Designing a helical minibinder against UreE

A tryptophan on one of the target's helices is the most distinctive residue of this site, with a leucine one turn away and strands and loops alongside. The target is the bacterial urease accessory protein UreE, and the binder is a two-helix miniprotein. Structures and outcomes here all come from computation, and nothing has been measured at the bench.

Target sequence: MRRAVTVKRAGSWTGLAAGTVTLPFEDRHRRRIRMTDDAGVDFLLDLADAVRLADGDALVLDQGGKIVVRAAMERVADLQCGDPADALRLAWHIGNRHTPVQVLPGGVLRIAHDHVLVAMAQGLGASATERNAPFQPEGGAYAPGHGHAH

Starting binder: HSSSMSSSERDDQNRYLLRLLAAFLRSMDDQDRAFARQADRSGGSRDARELARRYRETQAYFTRVMRRLAEALMSR

Folding the sequences together gives this model.
């Protein structure tokens, strides 16, 4: 079985990919797990530490080649305020709840679909659009996540 | 509202305030990173260091989200 042992970040690697793997946000914070690439071929993710995988990251295989991560389409809510002050206040409330959030052009805030958070955002004056889209929240070693990454 | 800035003047004011906010948040984000490096080297009980780390992690994420949002709003 092919083993992916290293991650190269999007923008830091070149060359041709041997394949792709498409993953929703909840499956992009792993250390060691069997995965199936988009061609239906299994491989083992086997990293030294759990890493948050982003769209365009390359999983480097121990026998050579790379599998590129793609962010899956998933149910999200896009939250938009007309007034920048309202957008900043909304982002403060979302952050205070440790909810993963993606900042989009124009100051749109994307969250995973959550009817409670959408209702809260609408109460603060946001419009909400639910759609299927890639979800890549603001991240880093300390980003809040689900308790399901284990 | 009857005695008011034009739409263009409000947009200019918002861009200016967002620029100041983004710069302030960038400075805080840099300080949080520097503090985290120094805290790992400092003494103190393990429980106190862990609590400080958790606090900084929450503040660093929040600061980053707010900075990114301020920058995105400036681009409108």

The binder ends at residue 76, so higher numbers always belong to the target, and lower ones are the binder's unless I say otherwise. Initially, helix 2 does most of the work, reaching the target's Leu88, Trp92, His98 and Glu138, while helix 1 touches Pro84 and Leu88. Each trial is compared with the parent sequence, meaning the best design so far.

Trial 1. Thr58Gly, in helix 2, scores level with the parent sequence and is not kept. The threonine rests against His98 in a target loop, whereas glycine only grazes Tyr142. This design apparently tolerates losing that contact.

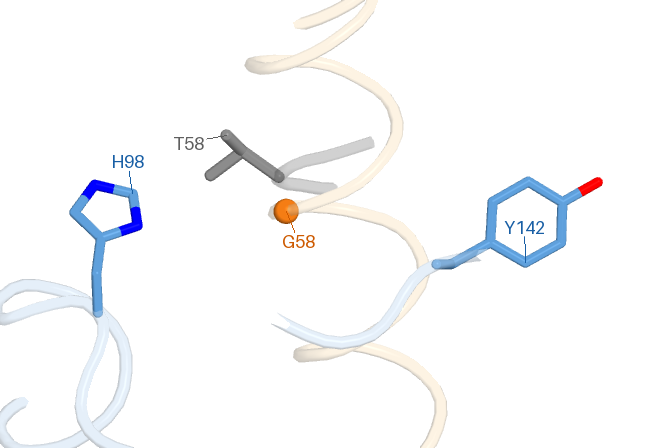
Thr58Gly near the target's His98 and Tyr142, with the old side chain gray, the new one orange and target residues blue. Throughout, dashed lines are the polar contacts of just the one model drawn; the text goes by what most predictions agree on, which may be fewer bonds.

Trial 2. Tyr61Gln with Met66Ile, both in helix 2, is predicted to weaken binding. In the parent sequence, Tyr61 hydrogen-bonds to the Val101 backbone and lies against Glu138, while Met66 covers Leu88, Ala91 and Trp92. The variant cannot be placed reliably, and either the lost ring or the branched isoleucine could be responsible.

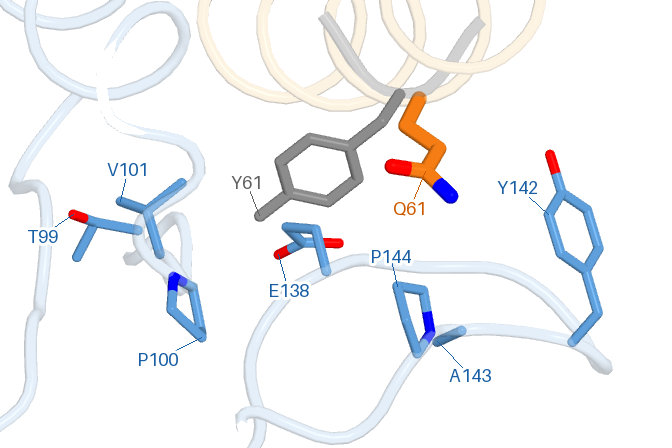
Tyr61Gln with target residues including Val101, Glu138 and Tyr142.

Trial 3. Leu73Val scores below the parent sequence. Near the end of helix 2, the leucine meets Pro84, Ala87 and Gly107. No dependable pose emerges with valine, which may be too short for this patch and is also a poorer helix former.

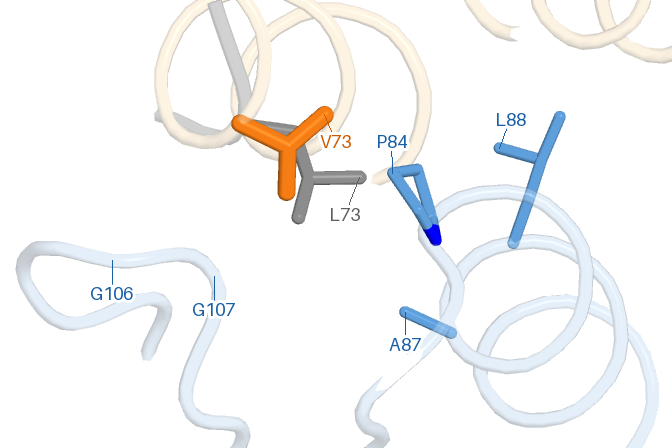
Leu73Val beside the target's Pro84, Ala87 and Gly107.

Trial 4. Phe24Leu, in helix 1, is predicted to boost binding greatly and gives the new parent sequence. Phenylalanine has no consistent contact, but leucine nestles against Leu88 and Trp92, and its backbone hydrogen-bonds to Trp92. The binder shifts: Tyr16 gains a hydrogen bond to Arg89, Leu17 reaches Pro84 and Ala85, and Leu21 loses its hold on Leu88. The smaller side chain probably lets helix 1 settle against the target helix.

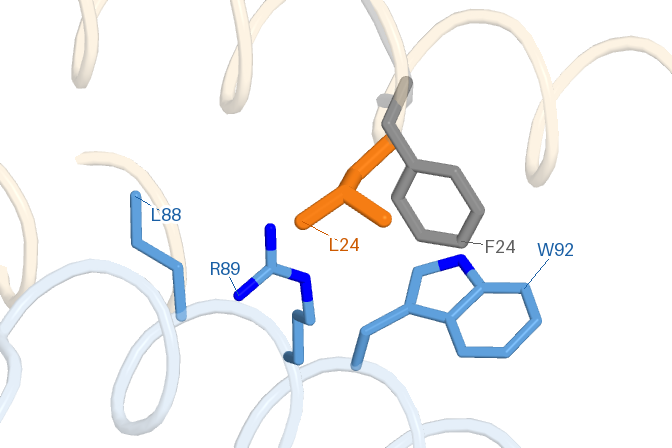
Phe24Leu with the target's Leu88, Arg89 and Trp92, the old binder laid onto the new pose.

Trial 5. Met28His with Thr58Gly leaves predicted binding essentially unchanged, and neither is kept. Met28, in helix 1, leans on Trp92, while histidine only skims Trp92, Gly95 and Asn96. Gly58 gives up His98 and just brushes Pro144. The contacts thin out, so they do not explain why the score holds.

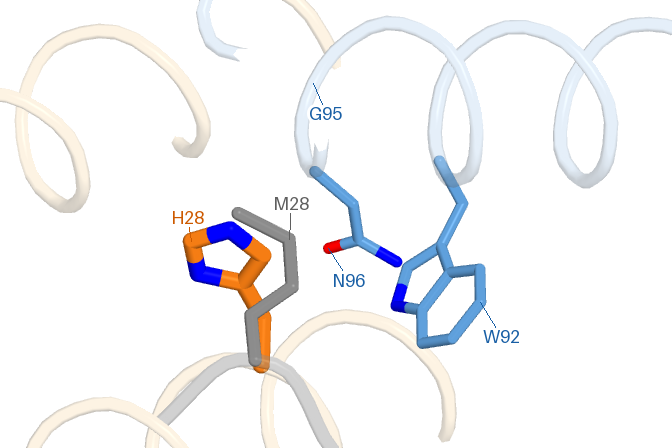
Met28His near the target's Trp92, Gly95 and Asn96.

Trial 6. Together, Met28Leu, Ala60Gly, Tyr61Glu and Val65Ser are predicted to diminish binding. Leu28 retains Trp92, and position 60 has no regular contact either way. Glu61 loses the tyrosine's packing and its hydrogen bonds to the Val101 and Glu138 backbones, merely grazing the target's Arg52. Ser65 keeps Glu138 but drops Val101, and Thr58 leaves His98. Stripping this face of helix 2 is a plausible cause, though no single change is isolated.

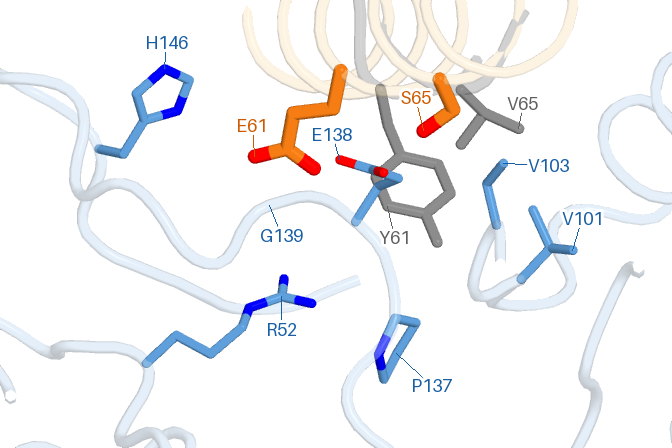
Tyr61Glu and Val65Ser with the target's Arg52, Val101, Glu138 and Gly139.

Trial 7. The combination of Tyr16Arg, Arg54Glu, Met66Lys and Leu69Arg scores far below the parent sequence. Arg54 has no stable contact to lose, but Tyr16 engages Ala85 and Arg89, Met66 covers Leu88, Ala91 and Trp92, and Leu69 sits among Leu88, Val103, Gly107 and Leu109. The variant has no trustworthy pose. Charges are costly to bury on such a nonpolar surface, and Arg16 might also repel Arg89.

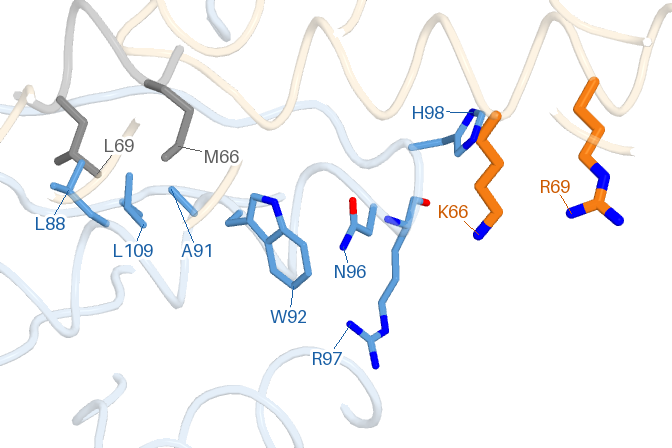
Leu69Arg and Met66Lys near the target's Leu88, Trp92 and Leu109, the variant laid onto the earlier design's pose.

Trial 8. Thr58Gly alone, now on the Leu24 background, is predicted to weaken binding sharply. The His98 contact goes, as do those of Leu24 with Leu88 and of Met28 and Met66 with Trp92, although Arg76 gains a hydrogen bond to the Gly82 backbone. Glycine may loosen the helix, but that does not explain its tolerance in trials 1 and 5. Its effect seems to depend on the surrounding sequence.

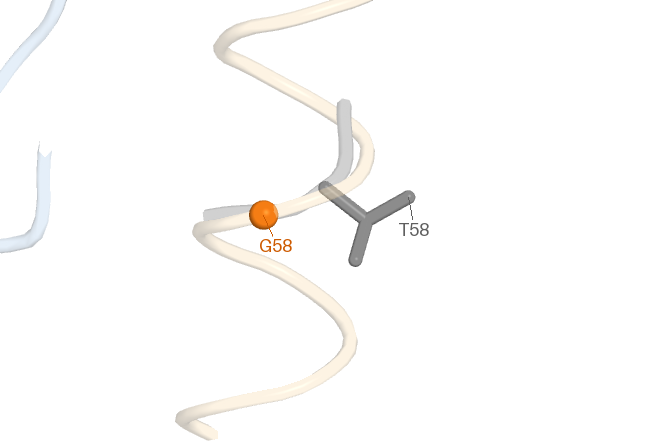
Thr58Gly with the old binder laid onto the new pose, and no target residue close enough to draw.

Trial 9. Leu21Asn, Leu24Gly, Thr58Ile and Arg64Lys jointly score well below the parent sequence, by a large margin. Beforehand, Leu21 only brushes Leu88, Arg64 skims Ala141 and Tyr142, and Thr58 meets His98. The variant finds no convincing placement. Removing the leucine that rests on Leu88 and Trp92 is a natural suspect, but the other changes may contribute.

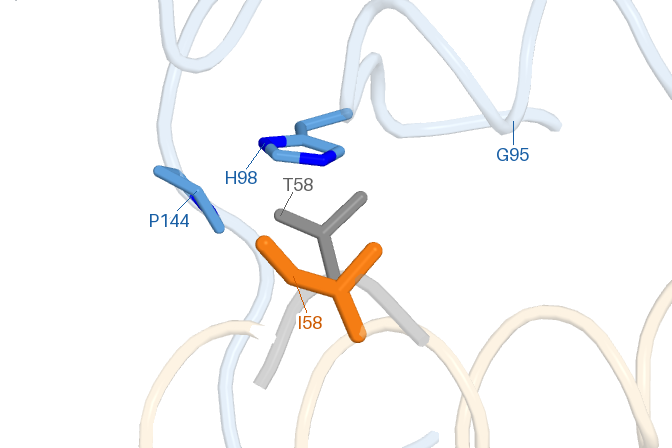
Thr58Ile near the target's Gly95, His98 and Pro144.

Trial 10. With Val65Ile, in helix 2, predicted binding weakens greatly. Isoleucine keeps the valine's contacts with Val101 and Glu138 and adds Val103. In helix 1, however, Tyr16 loses its hydrogen bond to Arg89, Leu17 leaves Ala85 and Leu20 leaves Arg89. The extra carbon may tilt the binder, gaining a local contact at the other helix's expense.

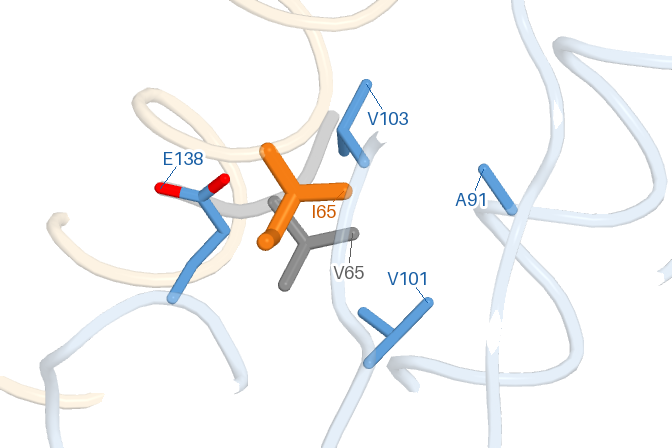
Val65Ile beside the target's Val101, Val103 and Glu138.

Trial 11. Glu57Ala with Ala72Ile, both in helix 2, is predicted to strengthen binding, and the pair is carried forward. Position 57 stays peripheral, brushing Ala141 instead of Tyr142. Ala72 hardly reaches Val103, Leu104 and Gly107, whereas isoleucine sits against Gly106. Meanwhile Tyr61 lets go of Gly139, Leu73 of Gly107 and Arg76 of Gly106. Better cover of the glycine loop or removal of a charge could each account for the gain.

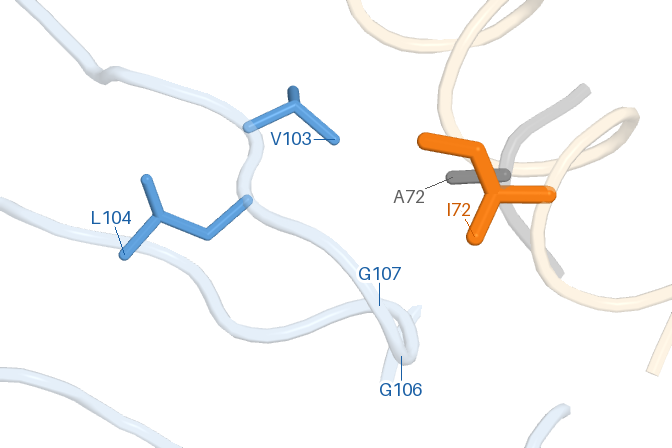
Ala72Ile with the target's Val103, Leu104, Gly106 and Gly107.

Trial 12. Gln31Tyr, Arg64Glu, Leu69Ala and Leu73Val together are predicted to diminish binding severely. In the parent sequence, Gln31 just skims Trp92 and Asn96, Arg64 hydrogen-bonds to the Gly139 backbone, and the leucines span Pro84, Ala87, Leu88, Gly107 and Leu109. No reliable pose remains. Shortening both leucines could hollow out the interface, and Glu64 may repel Glu138.

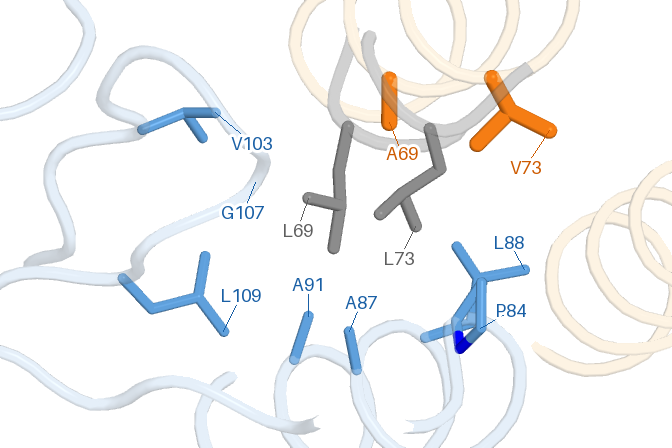
Leu69Ala and Leu73Val near the target's Pro84, Ala87, Leu88 and Leu109, the variant laid onto the earlier design's pose.

Trial 13. On its own, Met28His scores below the parent sequence. Both side chains lie against Trp92, so the contacts do not explain the drop, or why the pairing in trial 5 is neutral.

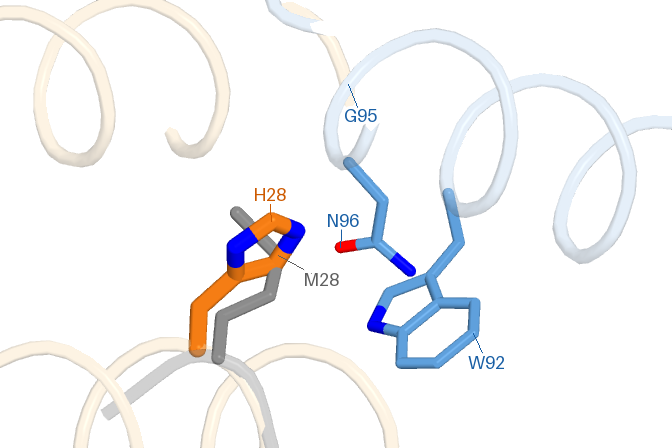
Met28His beside the target's Trp92, Gly95 and Asn96.

Trial 14. Ser27Asp with Met66Leu makes no real difference to predicted binding, and the parent sequence stays. Asp27, in helix 1, keeps the serine's contact with Trp92 and adds a hydrogen bond to it. Leu66 holds Ala91 and Trp92 but loses Leu88. The effects may cancel, or both may be small.

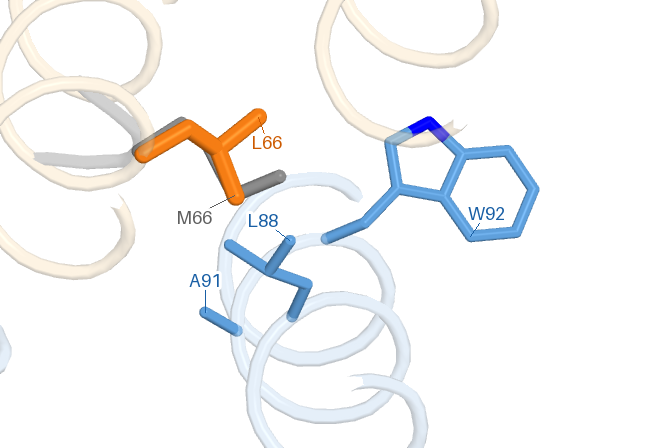
Met66Leu with the target's Leu88, Ala91 and Trp92.

Trial 15. Ser7Pro scores about the same as the parent sequence and is dropped. Neither residue has a lasting target contact, although Tyr61 regains Gly139. Proline is often tolerated near the start of a helix, as it appears to be here.

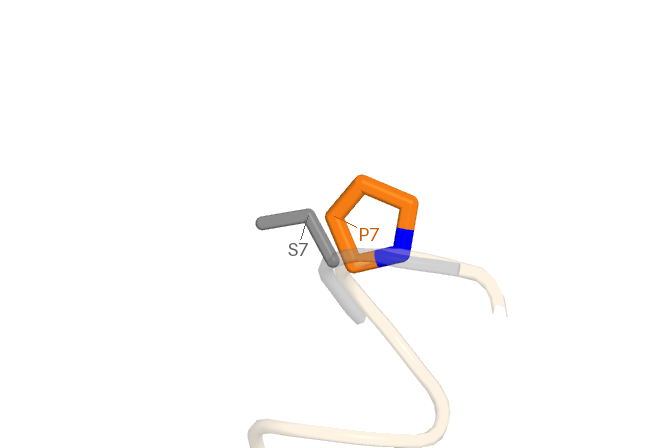
Ser7Pro, with no target residue close enough to draw.

Trial 16. Thr58Val, Phe62Tyr, Met66Leu and Leu69His, all in helix 2, together score above the parent sequence and are adopted. Val58 stays on His98. Phe62 lies against Gly95, His98, Thr99 and Val101, while tyrosine packs with Gly95, His98 and Pro144 and hydrogen-bonds to the His98 and Thr99 backbones. Leu66 again loses Leu88. His69 keeps Ala87, Gly107 and Leu109, trades Leu88 for Ala91, and hydrogen-bonds to the Gly107 backbone.

Elsewhere, Ala57 gains Tyr142 and Tyr61 gains Ala143 and Pro144, while Tyr61 and Val65 lose Val101 and Leu17 loses Leu88. Polar rings that pack while satisfying exposed backbone plausibly suit these loops, but the credit belongs to the group.

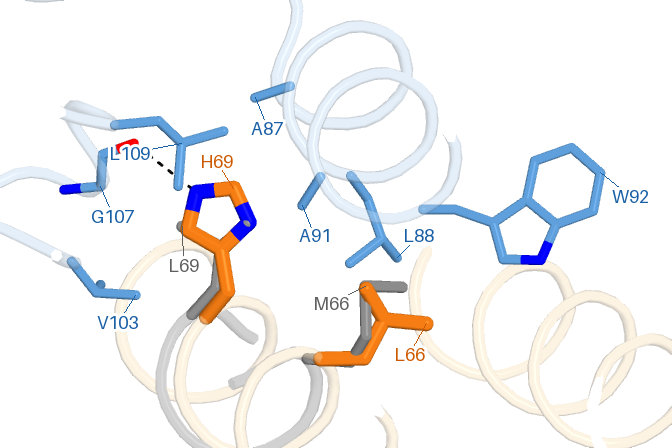
Leu69His and Met66Leu among the target's Ala87, Ala91, Trp92, Gly107 and Leu109.

Trial 17. Arg64Leu with Ala70Leu is predicted to weaken binding drastically. Arg64 lightly touches Gly139 and Gly140, and leucine there makes no steady contact. Position 70 meets Leu88 either way. Val65 picks up Val101 and His69 picks up Leu88, but the hydrogen bonds from Tyr62 to His98 and from His69 to Gly107 disappear, which may explain the decline.

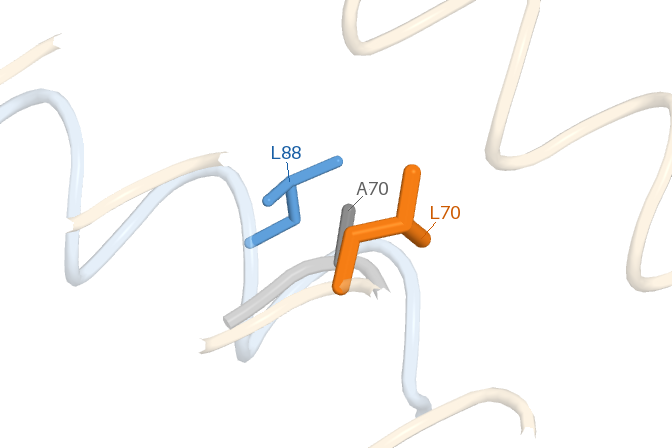
Ala70Leu next to the target's Leu88.

Trial 18. Val58Gly is predicted to diminish binding. Valine rests on His98, while glycine only brushes Ala143. Ala57 loses Tyr142, and Tyr61 moves from Ala143 and Pro144 to Tyr142. In this background, a side chain at 58 seems to help keep its neighbours seated on the loop.

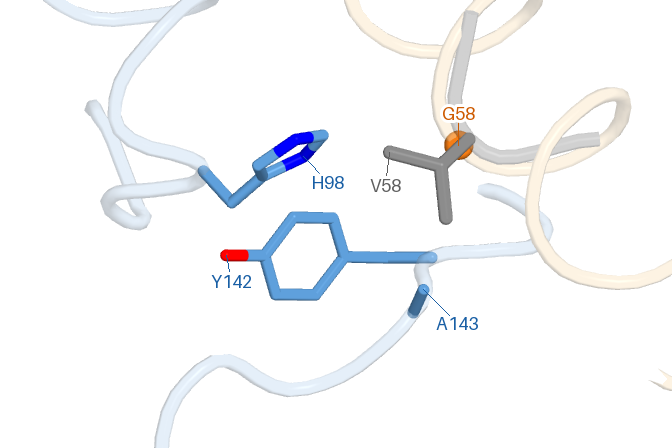
Val58Gly near the target's His98, Tyr142 and Ala143.

Trial 19. Arg64Leu by itself scores far below the parent sequence, so the loss in trial 17 does not require Ala70Leu. The faint contact with Gly139 and Gly140 vanishes, and His69 moves its hydrogen bond from the Gly107 backbone to that of Ala87 while gaining Leu88. These contacts hardly explain so large an effect. The arginine's charge may matter near Glu138.

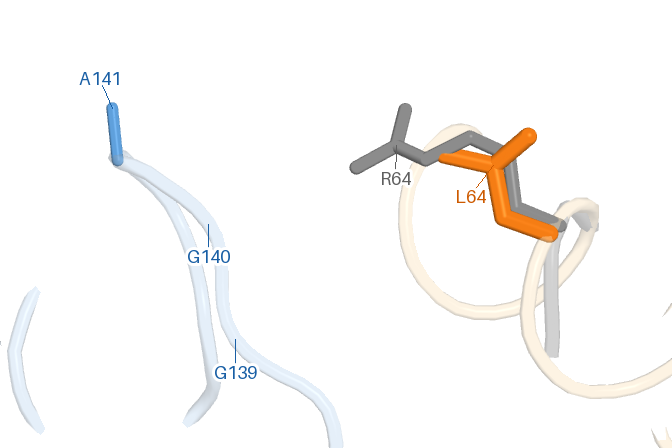
Arg64Leu near the target's Gly139, Gly140 and Ala141.

The best design overall comes from trial 16. It carries Phe24Leu, Glu57Ala, Thr58Val, Phe62Tyr, Met66Leu, Leu69His and Ala72Ile, and scores far above the starting binder, with a confidently predicted interface.

Final binder: HSSSMSSSERDDQNRYLLRLLAALLRSMDDQDRAFARQADRSGGSRDARELARRYRAVQAYYTRVLRRHAEILMSR

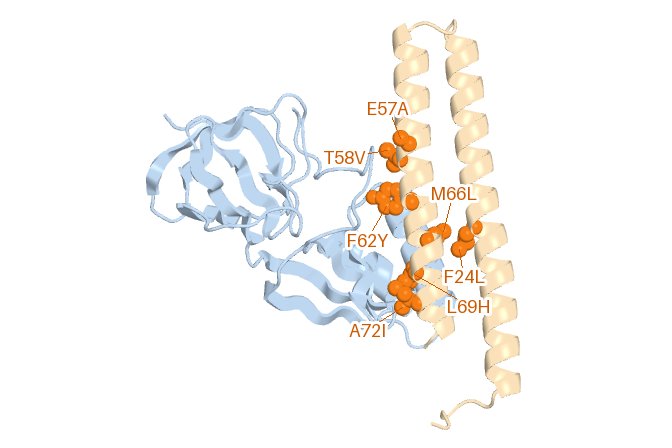
The final complex, with the target pale blue, the binder pale orange and side chains that differ from the start as orange spheres.

The predictions favor nonpolar cover of the target helix from Pro84 to Trp92 by both binder helices. Leucine at 24, against Leu88 and Trp92, is the clearest single gain. It is supported by Leu17, Leu20, Met28, Leu66 and Leu73, with Tyr16 hydrogen-bonding to Arg89.

Along the target's loops, the favored design uses rings that also hydrogen-bond to backbone: Tyr61 at Glu138, Tyr62 at His98 and Thr99, and His69 at Gly107. Val58 meets His98, Ile72 covers Gly106 and Arg68 forms a salt bridge with Glu138. The changes at 58, 62, 69 and 72 arrive in groups, so their individual worth is uncertain.

The predictions also favor keeping Arg64 and Val65. They argue against leucine at 64, isoleucine at 65, valine at 73 and, in most later backgrounds, glycine at 58 or histidine at 28. With less certainty, they discourage charges at 66 and 69 and removing the ring at 61.